# Reading an antibody interface on a Yersiniaceae carrier domain

The surface covered here consists of the target's N-terminal tail, the helix that follows it, a short helix-to-loop stretch in the middle of the chain, and the C-terminal helix. Much of it is aliphatic, with charged residues mixed in. The target is a carrier domain-containing protein from Yersiniaceae, and the sequence may be just one domain of it.

Target sequence: MALLSLDALTEIIRHYFISSDKSLPEAFNVDTDLFSSGLLDSLNTVEFVIYLEETLNKEIHIGDFSISAIKNINSVYDSYILEQAEG

Starting antibody Fv: VH: QVQLVQSGAEVKKPGSSVKVSCKASGYTKTINTTHWVRQAPGQGLEWIGYIVENPGFTEYNQNFKDKATITADESTNTAYMELSSLRSEDTAFYFCARVNYDSEYWGQGTTVTVSS VL: DIQLTQSPSSLSASVGDRVTMSCKSSQSSKNSPRYDLLVAWYQQKPGKAPKLLIYWNSKRMSGVPSRFSGSGSGTDFTLTISSLQPEDIATYYCHQNYNGHTFGGGTKLEIK

Structure prediction before any mutation:
């Protein structure tokens, strides 16, 4: 309701990592650092961004994306949900 | 154009169940949430729950956890809500809404009447 | 859960009037310094589904007339209609999705 919620995005991303055979940290939440937790690395980051593009039905410019924009689920929401809705 | 069409009105006996459908047309590829909302006659809106259609995760209002079951069939682009153990207090309009990051579409509503 | 209290429960005004209605949250987003409470406003006409007018406190949905505006922060939120039109007769609901999903009780708007 009132467009895509942070809770819904969290479940989408949780499922992505589980489906990718990743072990989630015990306290997986919107503030979990996706890189230092081992969920993302230099090898799989592009695949994750492509997944976000398909999931959100929007273009995320891979060449210009910031690591800080995908650091955690909060950053994904702020960068790609809240900011893009101003269009 | 995206349209959500819900199944027709239902008249049910107490203790029975009902399954309401919500079919999207003009819609292709998007990961969405489908929400269910009810409105008793003369009353306000009450959120029931949602499904994230891919991968199929559900969340419910605590008051509906033992009442409602939300499912989706991606092959037919249809979401469902089943209400169990119907009581007269479940008499309401039931709406579906399909939601993504920049758009929200609503079905026309389905009347469910529970009477003895 | 977050409770949303709308006031007034009903409101009567004349065409051309500036109309203001309130939504108050039982909780502030300040308990989570990361997030502001994201309030939306819905318009519902009799026999119709709700229509999303305003999301994220103040953003208008595409196609919503500019006479509708949302404002507020913390626990206090407002929907304003700058010049009431006959087609604005409806019940208005505020909504939050910060923690669960909650609708306010509604403000029924009528024309004198």
């Amino acid at each position: 309701m009132a467009l895509l919620s942070l809770d819904a995005l969290t479940e989408i991303i949780r499922h992505y990592f589980i489906s990718s055979d990743k072990s989630l940290p015990e306290a997986f939440n919107v503030d979990t650092d996706l890189f230092s937790s081992g969920l993302l690395d230099s090898l799989n980051t592009v695949e994750f961004v492509i997944y976000l593009e398909e999931t959100l039905n929007k273009e995320i410019h891979i060449g210009d994306f910031s690591i800080s924009a995908i650091k955690n689920i909060n950053s994904v929401y702020d960068s790609y949900i809240l900011e893009q809705a101003e269009g | 154009q995206v349209q959500l069409v819900q199944s027709g009105a239902e008249v049910k006996k107490p203790g029975s169940s009902v399954k309401v459908s919500c079919k999207a047309s003009g819609y292709t590829k998007t990961i969405n949430t489908t929400h269910w909302v009810r409105q008793a006659p003369g009353q306000g809106l009450e959120w029931i729950g949602y499904i994230v259609e891919n991968p199929g995760f559900t969340e419910y209002n605590q008051n509906f956890k033992d009442k409602a079951t939300i499912t989706a069939d991606e092959s037919t682009n249809t979401a469902y809500m089943e209400l169990s153990s119907l009581r007269s207090e479940d008499t309401a309009f039931y709406f579906c809404a399909r939601v993504n990051y920049d758009s929200e579409y609503w079905g026309q509503g389905t009347t469910v009447t529970v009477s003895s | 859960d977050i409770q949303l209290t709308q006031s007034p429960s009903s409101l009567s005004a004349s065409v051309g009037d500036r109309v203001t209605m309130s939504c108050k949250s039982s909780q502030s987003s300040k308990n989570s310094p990361r997030y502001d409470l994201l309030v939306a406003w819905y318009q519902q006409k009799p026999g119709k589904a709700p229509k999303l007018l305003i999301y994220w406190n103040s953003k208008r949905m595409s196609g919503v007339p500019s006479r509708f505006s949302g404002s507020g922060s913390g626990t206090d939120f407002t929907l304003t209609i700058s010049s009431l039109q006959p087609e604005d007769i409806a019940t208005y609901y505020c909504h939050q999705n910060y923690n669960g999903h909650t609708f306010g009780g509604g403000t029924k708007l009528e024309i004198k």

Every structure and binding effect below is computed, and nothing comes from experimental measurement. HC and LC mark the antibody's heavy and light chains, each numbered sequentially, and residues without either label belong to the target. Each candidate is built on and compared with the parent, the best design up to that point.

## 1. HC Pro55 to Leu

The binder with HC Pro55 to Leu is predicted to be a comparable hit to the parent. In CDR-H2, the proline rests against the target's His15, and leucine keeps that contact while also reaching Ile12. Elsewhere, HC Trp47 loses Met1, HC Val52 loses Ala8 and LC Ala40 loses Ala2. The gain and losses may simply cancel, and the proline stays.

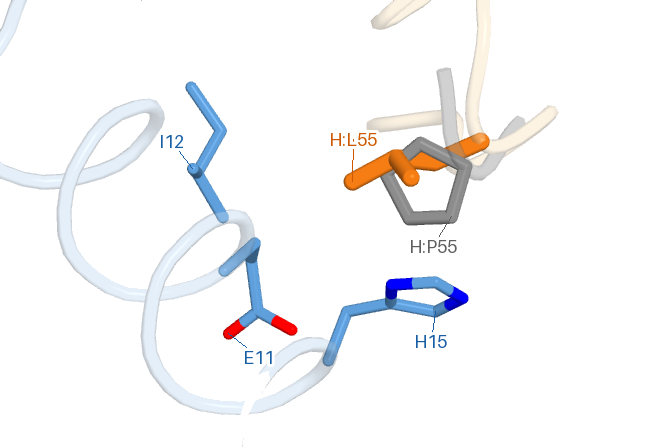
HC Pro55 to Leu beside target Glu11, Ile12 and His15, with the old side chain in gray, the new one in orange and the target's residues in blue. Dashes in these pictures mark polar contacts in a single prediction; the discussion ignores those that don't recur across predictions.

## 2. HC Asn54 to Tyr

In terms of predicted binding, HC Asn54 to Tyr is neither a gain nor a loss. This CDR-H2 asparagine has no steady contact with the target, and the much larger tyrosine only grazes Ile12 and His15. An aromatic ring generally needs to bury some surface to be useful, and this one probably buries too little. The parent is unchanged.

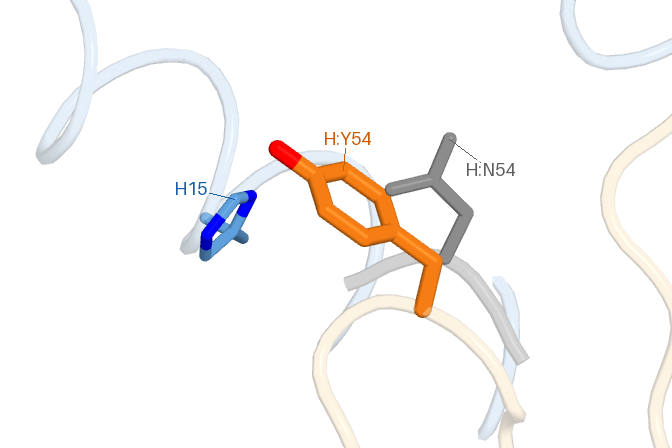
HC Asn54 to Tyr near target His15.

## 3. HC Tyr50 to Met

On this prediction, HC Tyr50 to Met would make binding weaker. The CDR-H2 tyrosine lies against Ala8 in the target's first helix, whereas the methionine candidate cannot be placed on the target with confidence. A flat, rigid ring may cover a small alanine better than a flexible chain does, so tyrosine's shape could matter here. The mutation is dropped.

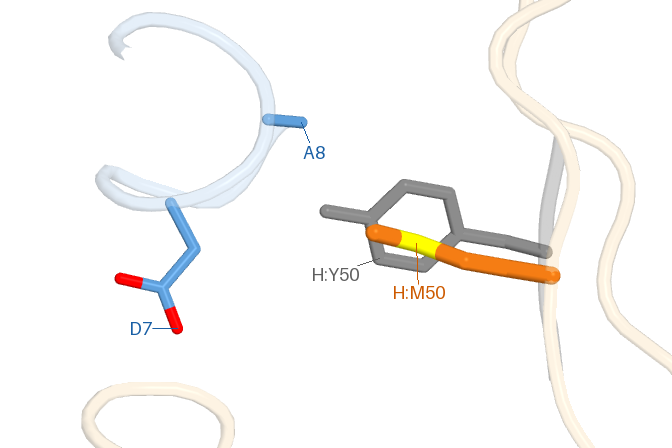
HC Tyr50 to Met with target Asp7 and Ala8.

## 4. HC Tyr101 to Val

The binder with HC Tyr101 to Val comes out as a stronger predicted hit than the parent. The CDR-H3 tyrosine lies along target Leu56, Asn57 and Lys58. Valine gives up Asn57, keeps the other contacts and adds Leu4 and Ile81. HC Ile31 also gains a backbone-to-backbone hydrogen bond with Thr55, and HC Val99 picks up Met1.

My reading is that a compact, branched side chain fits among these aliphatic residues better than a long ring with a polar tip, letting the neighboring loops settle. This candidate becomes the parent.

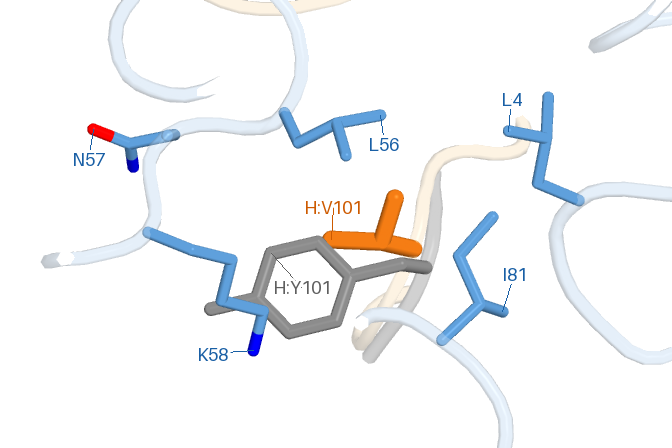
HC Tyr101 to Val among target Leu4, Leu56, Asn57, Lys58 and Ile81.

## 5. LC Arg60 to Leu

For modelled binding, LC Arg60 to Leu is neither a step forward nor a step back. Neither side chain makes steady contact with the target from this CDR-L2 position, which probably explains why removing a charge matters so little. The hydrogen bond from HC Ile31 to Thr55 disappears, as does the packing of HC Val101 on Lys58 and LC Met61 on Leu3, without an evident cost. Arginine stays.

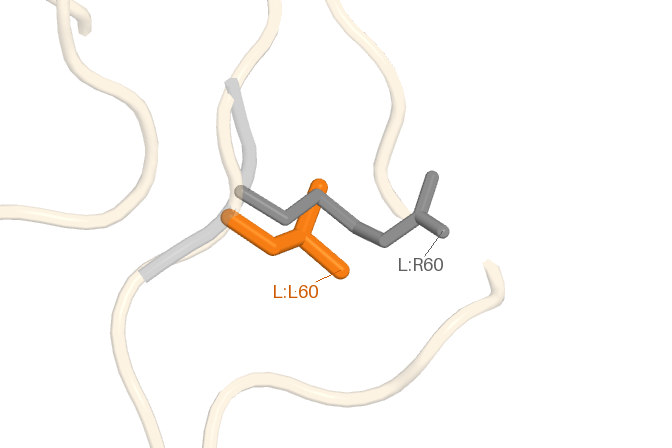
LC Arg60 to Leu, with no target residue near enough to draw.

## 6. HC Glu104 to Asp

HC Glu104 to Asp would, by this prediction, make binding much weaker. The CDR-H3 glutamate hydrogen-bonds to the backbone of target Ala2 and Leu3, and with aspartate no reliable complex emerges. The charge is the same, but the side chain is one methylene shorter. That could leave a carboxylate in the interface without the reach to satisfy it. The parent keeps glutamate.

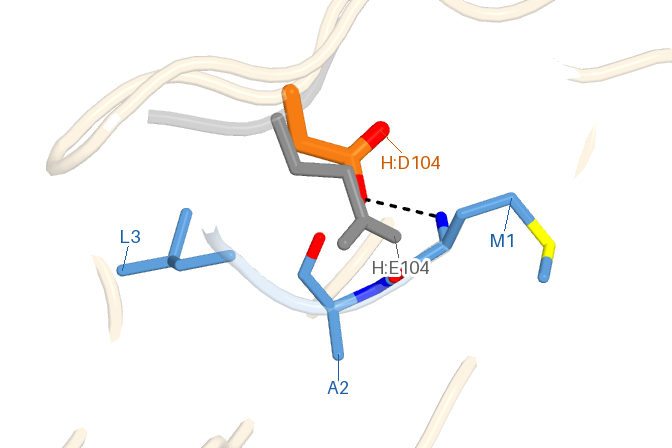
HC Glu104 to Asp next to target Met1, Ala2 and Leu3.

## 7. HC Val99 to Tyr

The binder with HC Val99 to Tyr is predicted to be a far weaker hit than the parent. Valine, in CDR-H3, nestles against target Met1 and Leu3, while the tyrosine version has no trustworthy binding position. The likely trouble is room, since a large ring here could occupy the space the target's tail needs. Valine is retained.

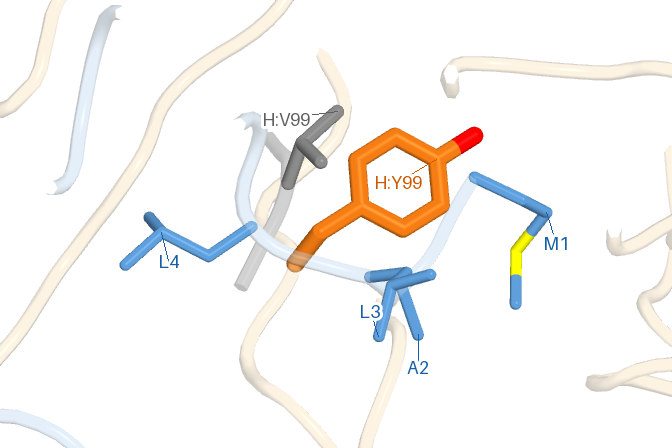
HC Val99 to Tyr alongside target Met1, Ala2, Leu3 and Leu4.

## 8. HC Ile31 to Ala and LC Asn97 to Ser

In terms of predicted binding, HC Ile31 to Ala with LC Asn97 to Ser is a large step backward. The CDR-H1 isoleucine packs against Ile12 and Thr55, and its backbone hydrogen-bonds to that of Thr55. The CDR-L3 asparagine bonds to the Met1 backbone and touches Ser5.

The double mutant's placement is uncertain. Alanine offers less hydrophobic surface and serine has less reach, so either or both could be responsible. Neither is kept.

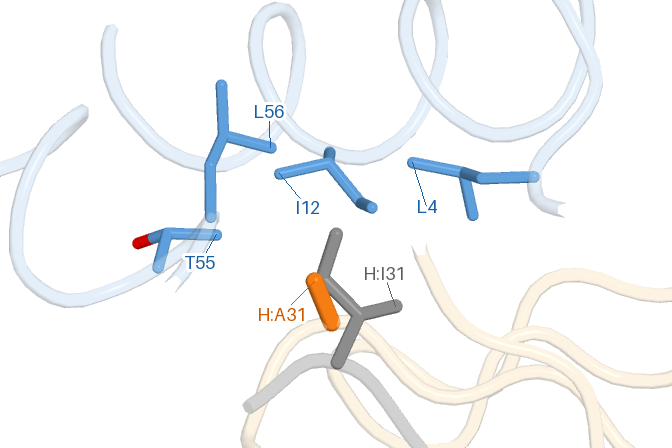
HC Ile31 to Ala with target Leu4, Ile12, Thr55 and Leu56.

## 9. LC Asn97 to Arg

On this prediction, LC Asn97 to Arg would weaken binding greatly. The parent's small amide bonds to the Met1 backbone and sits against Ser5, and with arginine the complex cannot be modelled confidently. A long, charged side chain plausibly fits poorly so close to the tail. This time the position is tested alone, which supports keeping asparagine but does not settle what serine did in the previous candidate.

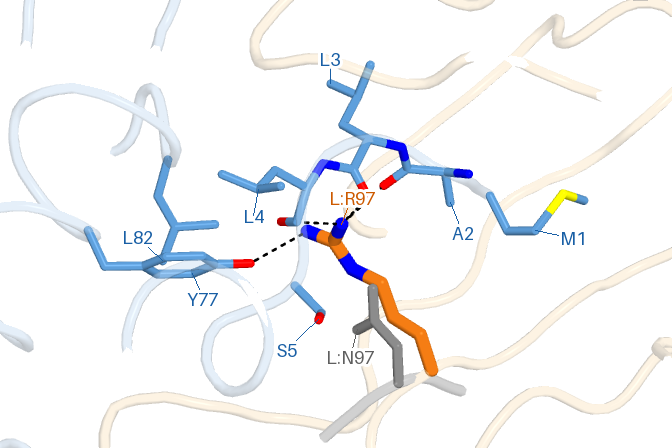
LC Asn97 to Arg with target Met1 through Ser5, Tyr77 and Leu82.

## 10. HC Glu104 to Val and LC Trp56 to Val

The binder carrying HC Glu104 to Val and LC Trp56 to Val is a weaker predicted hit than the parent. HC Val104 cannot make glutamate's hydrogen bonds to Ala2 and Leu3, and only brushes Leu3. In CDR-L2, tryptophan covers Ile81, Leu82 and Ala85 on the C-terminal helix, whereas valine hardly reaches Leu82.

LC Asn97 gains a bond to the Leu3 backbone, but HC His35 loses its bond to Met1, HC Val101 loses Lys58 and LC Leu52 loses Ala2. The cost cannot be divided between the mutations, and both are dropped. It is smaller than that of HC Glu104 to Asp, perhaps because a neutral side chain is easier to accommodate than a misplaced charge.

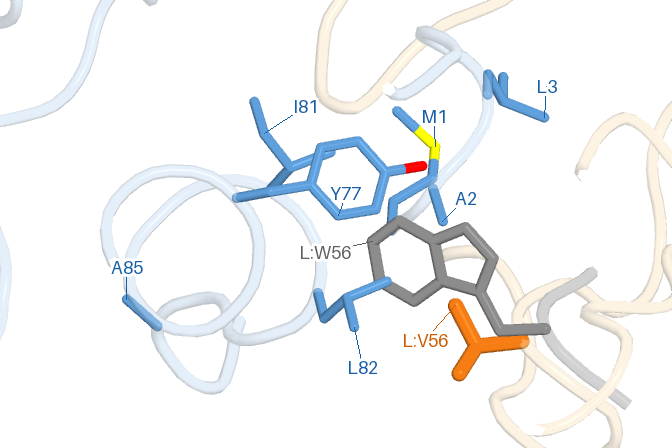
LC Trp56 to Val with target Met1, Ala2, Leu3, Tyr77, Ile81, Leu82 and Ala85.

## 11. LC His95 to Glu

As far as computed binding goes, LC His95 to Glu is a major setback. This CDR-L3 histidine packs against target Met1, where the two antibody chains meet, and the glutamate candidate yields no dependable arrangement. Putting a carboxylate beside a buried methionine probably costs desolvation energy as well as the ring's packing. Histidine remains.

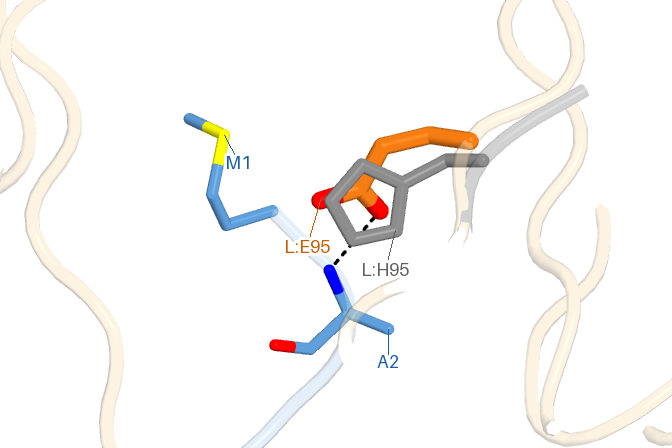
LC His95 to Glu beside target Met1 and Ala2.

## 12. LC Trp56 to Tyr and LC His101 to Met

Together, LC Trp56 to Tyr and LC His101 to Met would make predicted binding weaker. Tyrosine still covers Leu82 and Ala85 but misses Ile81, which tryptophan reaches. In CDR-L3, methionine packs against target Met1 but gives up histidine's hydrogen bond to that residue's backbone. Each mutation sacrifices something, so neither can be singled out, and the parent stands.

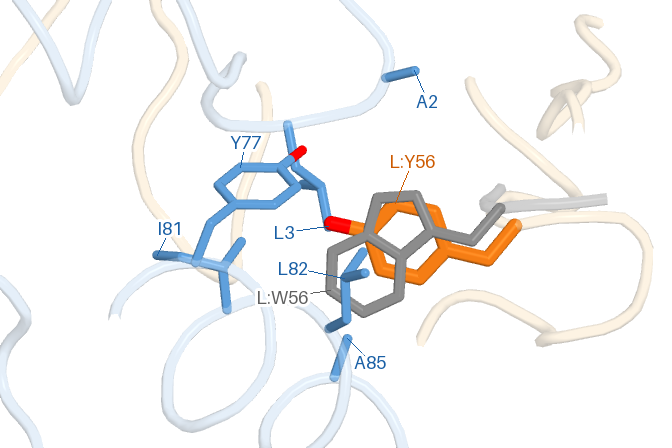
LC Trp56 to Tyr with target Ala2, Leu3, Tyr77, Ile81, Leu82 and Ala85.

## 13. HC Val52 to Ile

The binder with HC Val52 to Ile is predicted to be a stronger hit than the parent. In the current parent, this CDR-H2 valine touches Ile12. Isoleucine spans both Ala8 and Ile12, which lie one turn apart on the same helix face. The extra carbon seems to fill a small gap while preserving the branched shape. HC Val101 loses its contact with Lys58, but the candidate still becomes the new parent.

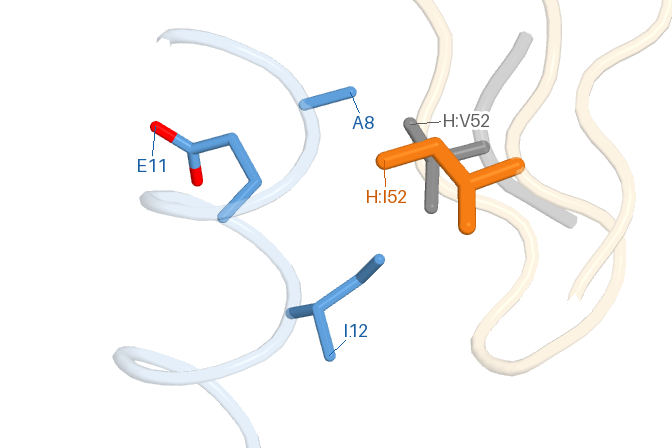
HC Val52 to Ile against target Ala8, Glu11 and Ile12.

## 14. HC Ile31 to Lys and HC Val99 to Arg

In terms of expected binding, HC Ile31 to Lys with HC Val99 to Arg falls far behind the parent. The isoleucine packs on Ile12 and Thr55, with a backbone bond to the latter, and the valine packs on Met1 and Leu3. With both replaced, no convincing bound structure appears. Each mutation puts a long, charged side chain into a largely nonpolar site, so either could do the damage. Both are discarded.

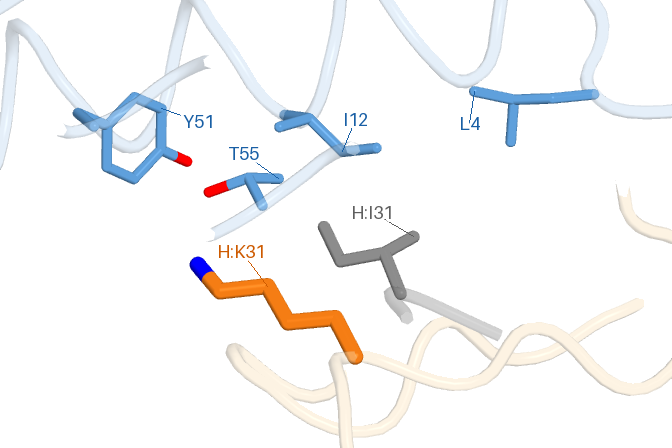
HC Ile31 to Lys, laid onto the earlier design's pose, with target Leu4, Ile12, Tyr51 and Thr55.

## 15. HC Thr30 to Pro and LC Tyr55 to Lys

On this prediction, HC Thr30 to Pro with LC Tyr55 to Lys would make binding stronger. In CDR-H1, threonine skims Thr55, Leu56 and Asn57, and proline makes similarly faint contact with Glu54 and Thr55. In the LC framework, lysine packs on Leu3 just as tyrosine does. HC Glu104 gains packing against Met1, while HC Val101 loses Leu4.

These contacts don't really explain the gain. Proline might stiffen its loop, and lysine might suit an acidic target, but neither is tested alone. Both are carried forward.

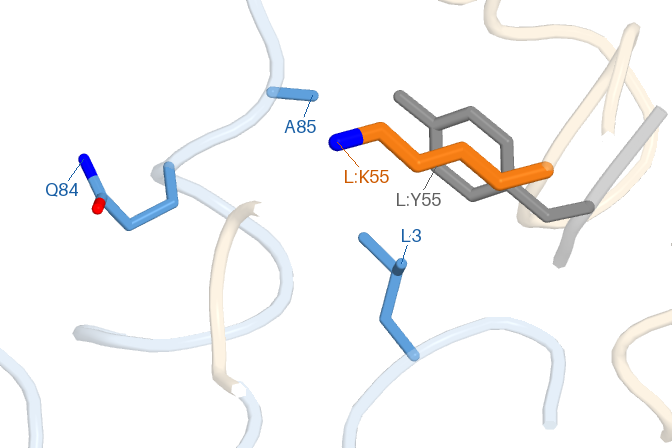
LC Tyr55 to Lys near target Leu3, Gln84 and Ala85.

## The resulting design

The best design overall combines HC Thr30 to Pro, HC Val52 to Ile, HC Tyr101 to Val and LC Tyr55 to Lys. It is predicted to bind far better than the starting Fv, and its interface is modelled with confidence.

Final sequence: VH: QVQLVQSGAEVKKPGSSVKVSCKASGYTKPINTTHWVRQAPGQGLEWIGYIIENPGFTEYNQNFKDKATITADESTNTAYMELSSLRSEDTAFYFCARVNVDSEYWGQGTTVTVSS VL: DIQLTQSPSSLSASVGDRVTMSCKSSQSSKNSPRYDLLVAWYQQKPGKAPKLLIKWNSKRMSGVPSRFSGSGSGTDFTLTISSLQPEDIATYYCHQNYNGHTFGGGTKLEIK

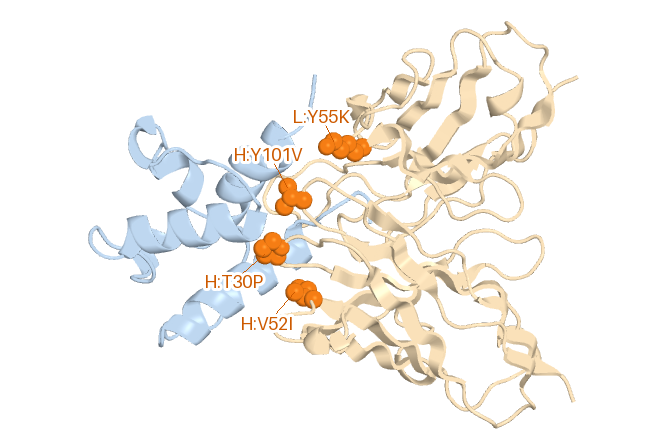
The whole final complex, with the target in pale blue, the binder in pale orange and the side chains that differ from the start as orange spheres.

## What this target wants from a binder

The predictions favor a snug pocket between HC and LC for the target's Met1, Ala2 and Leu3. HC Val37, HC Trp47, HC Trp106, LC His95 and LC Phe103 surround the methionine, and a small hydrophobic residue, HC Val99, meets Leu3. HC His35, HC Glu104, LC Tyr42, LC Asn97 and LC His101 hydrogen-bond to the tail's backbone. If this sequence is cut from a longer protein, that tail may be less available than it is in the model.

Around the pocket, the models favor branched aliphatic residues: HC Ile31 against Ile12 and Thr55, HC Ile52 on the first helix, and HC Val101 against Leu56 and Ile81. They also favor a ring at HC Tyr50 over Ala8. The broad LC Trp56 over Ile81, Leu82 and Ala85 looks worth keeping, although it is only ever replaced alongside another mutation.

The predictions argue against added bulk at HC Val99, new charges at LC His95 or LC Asn97, and shortening HC Glu104 to Asp. The mutations tried at the margins, at HC Asn54, HC Pro55 and LC Arg60, make little predicted difference.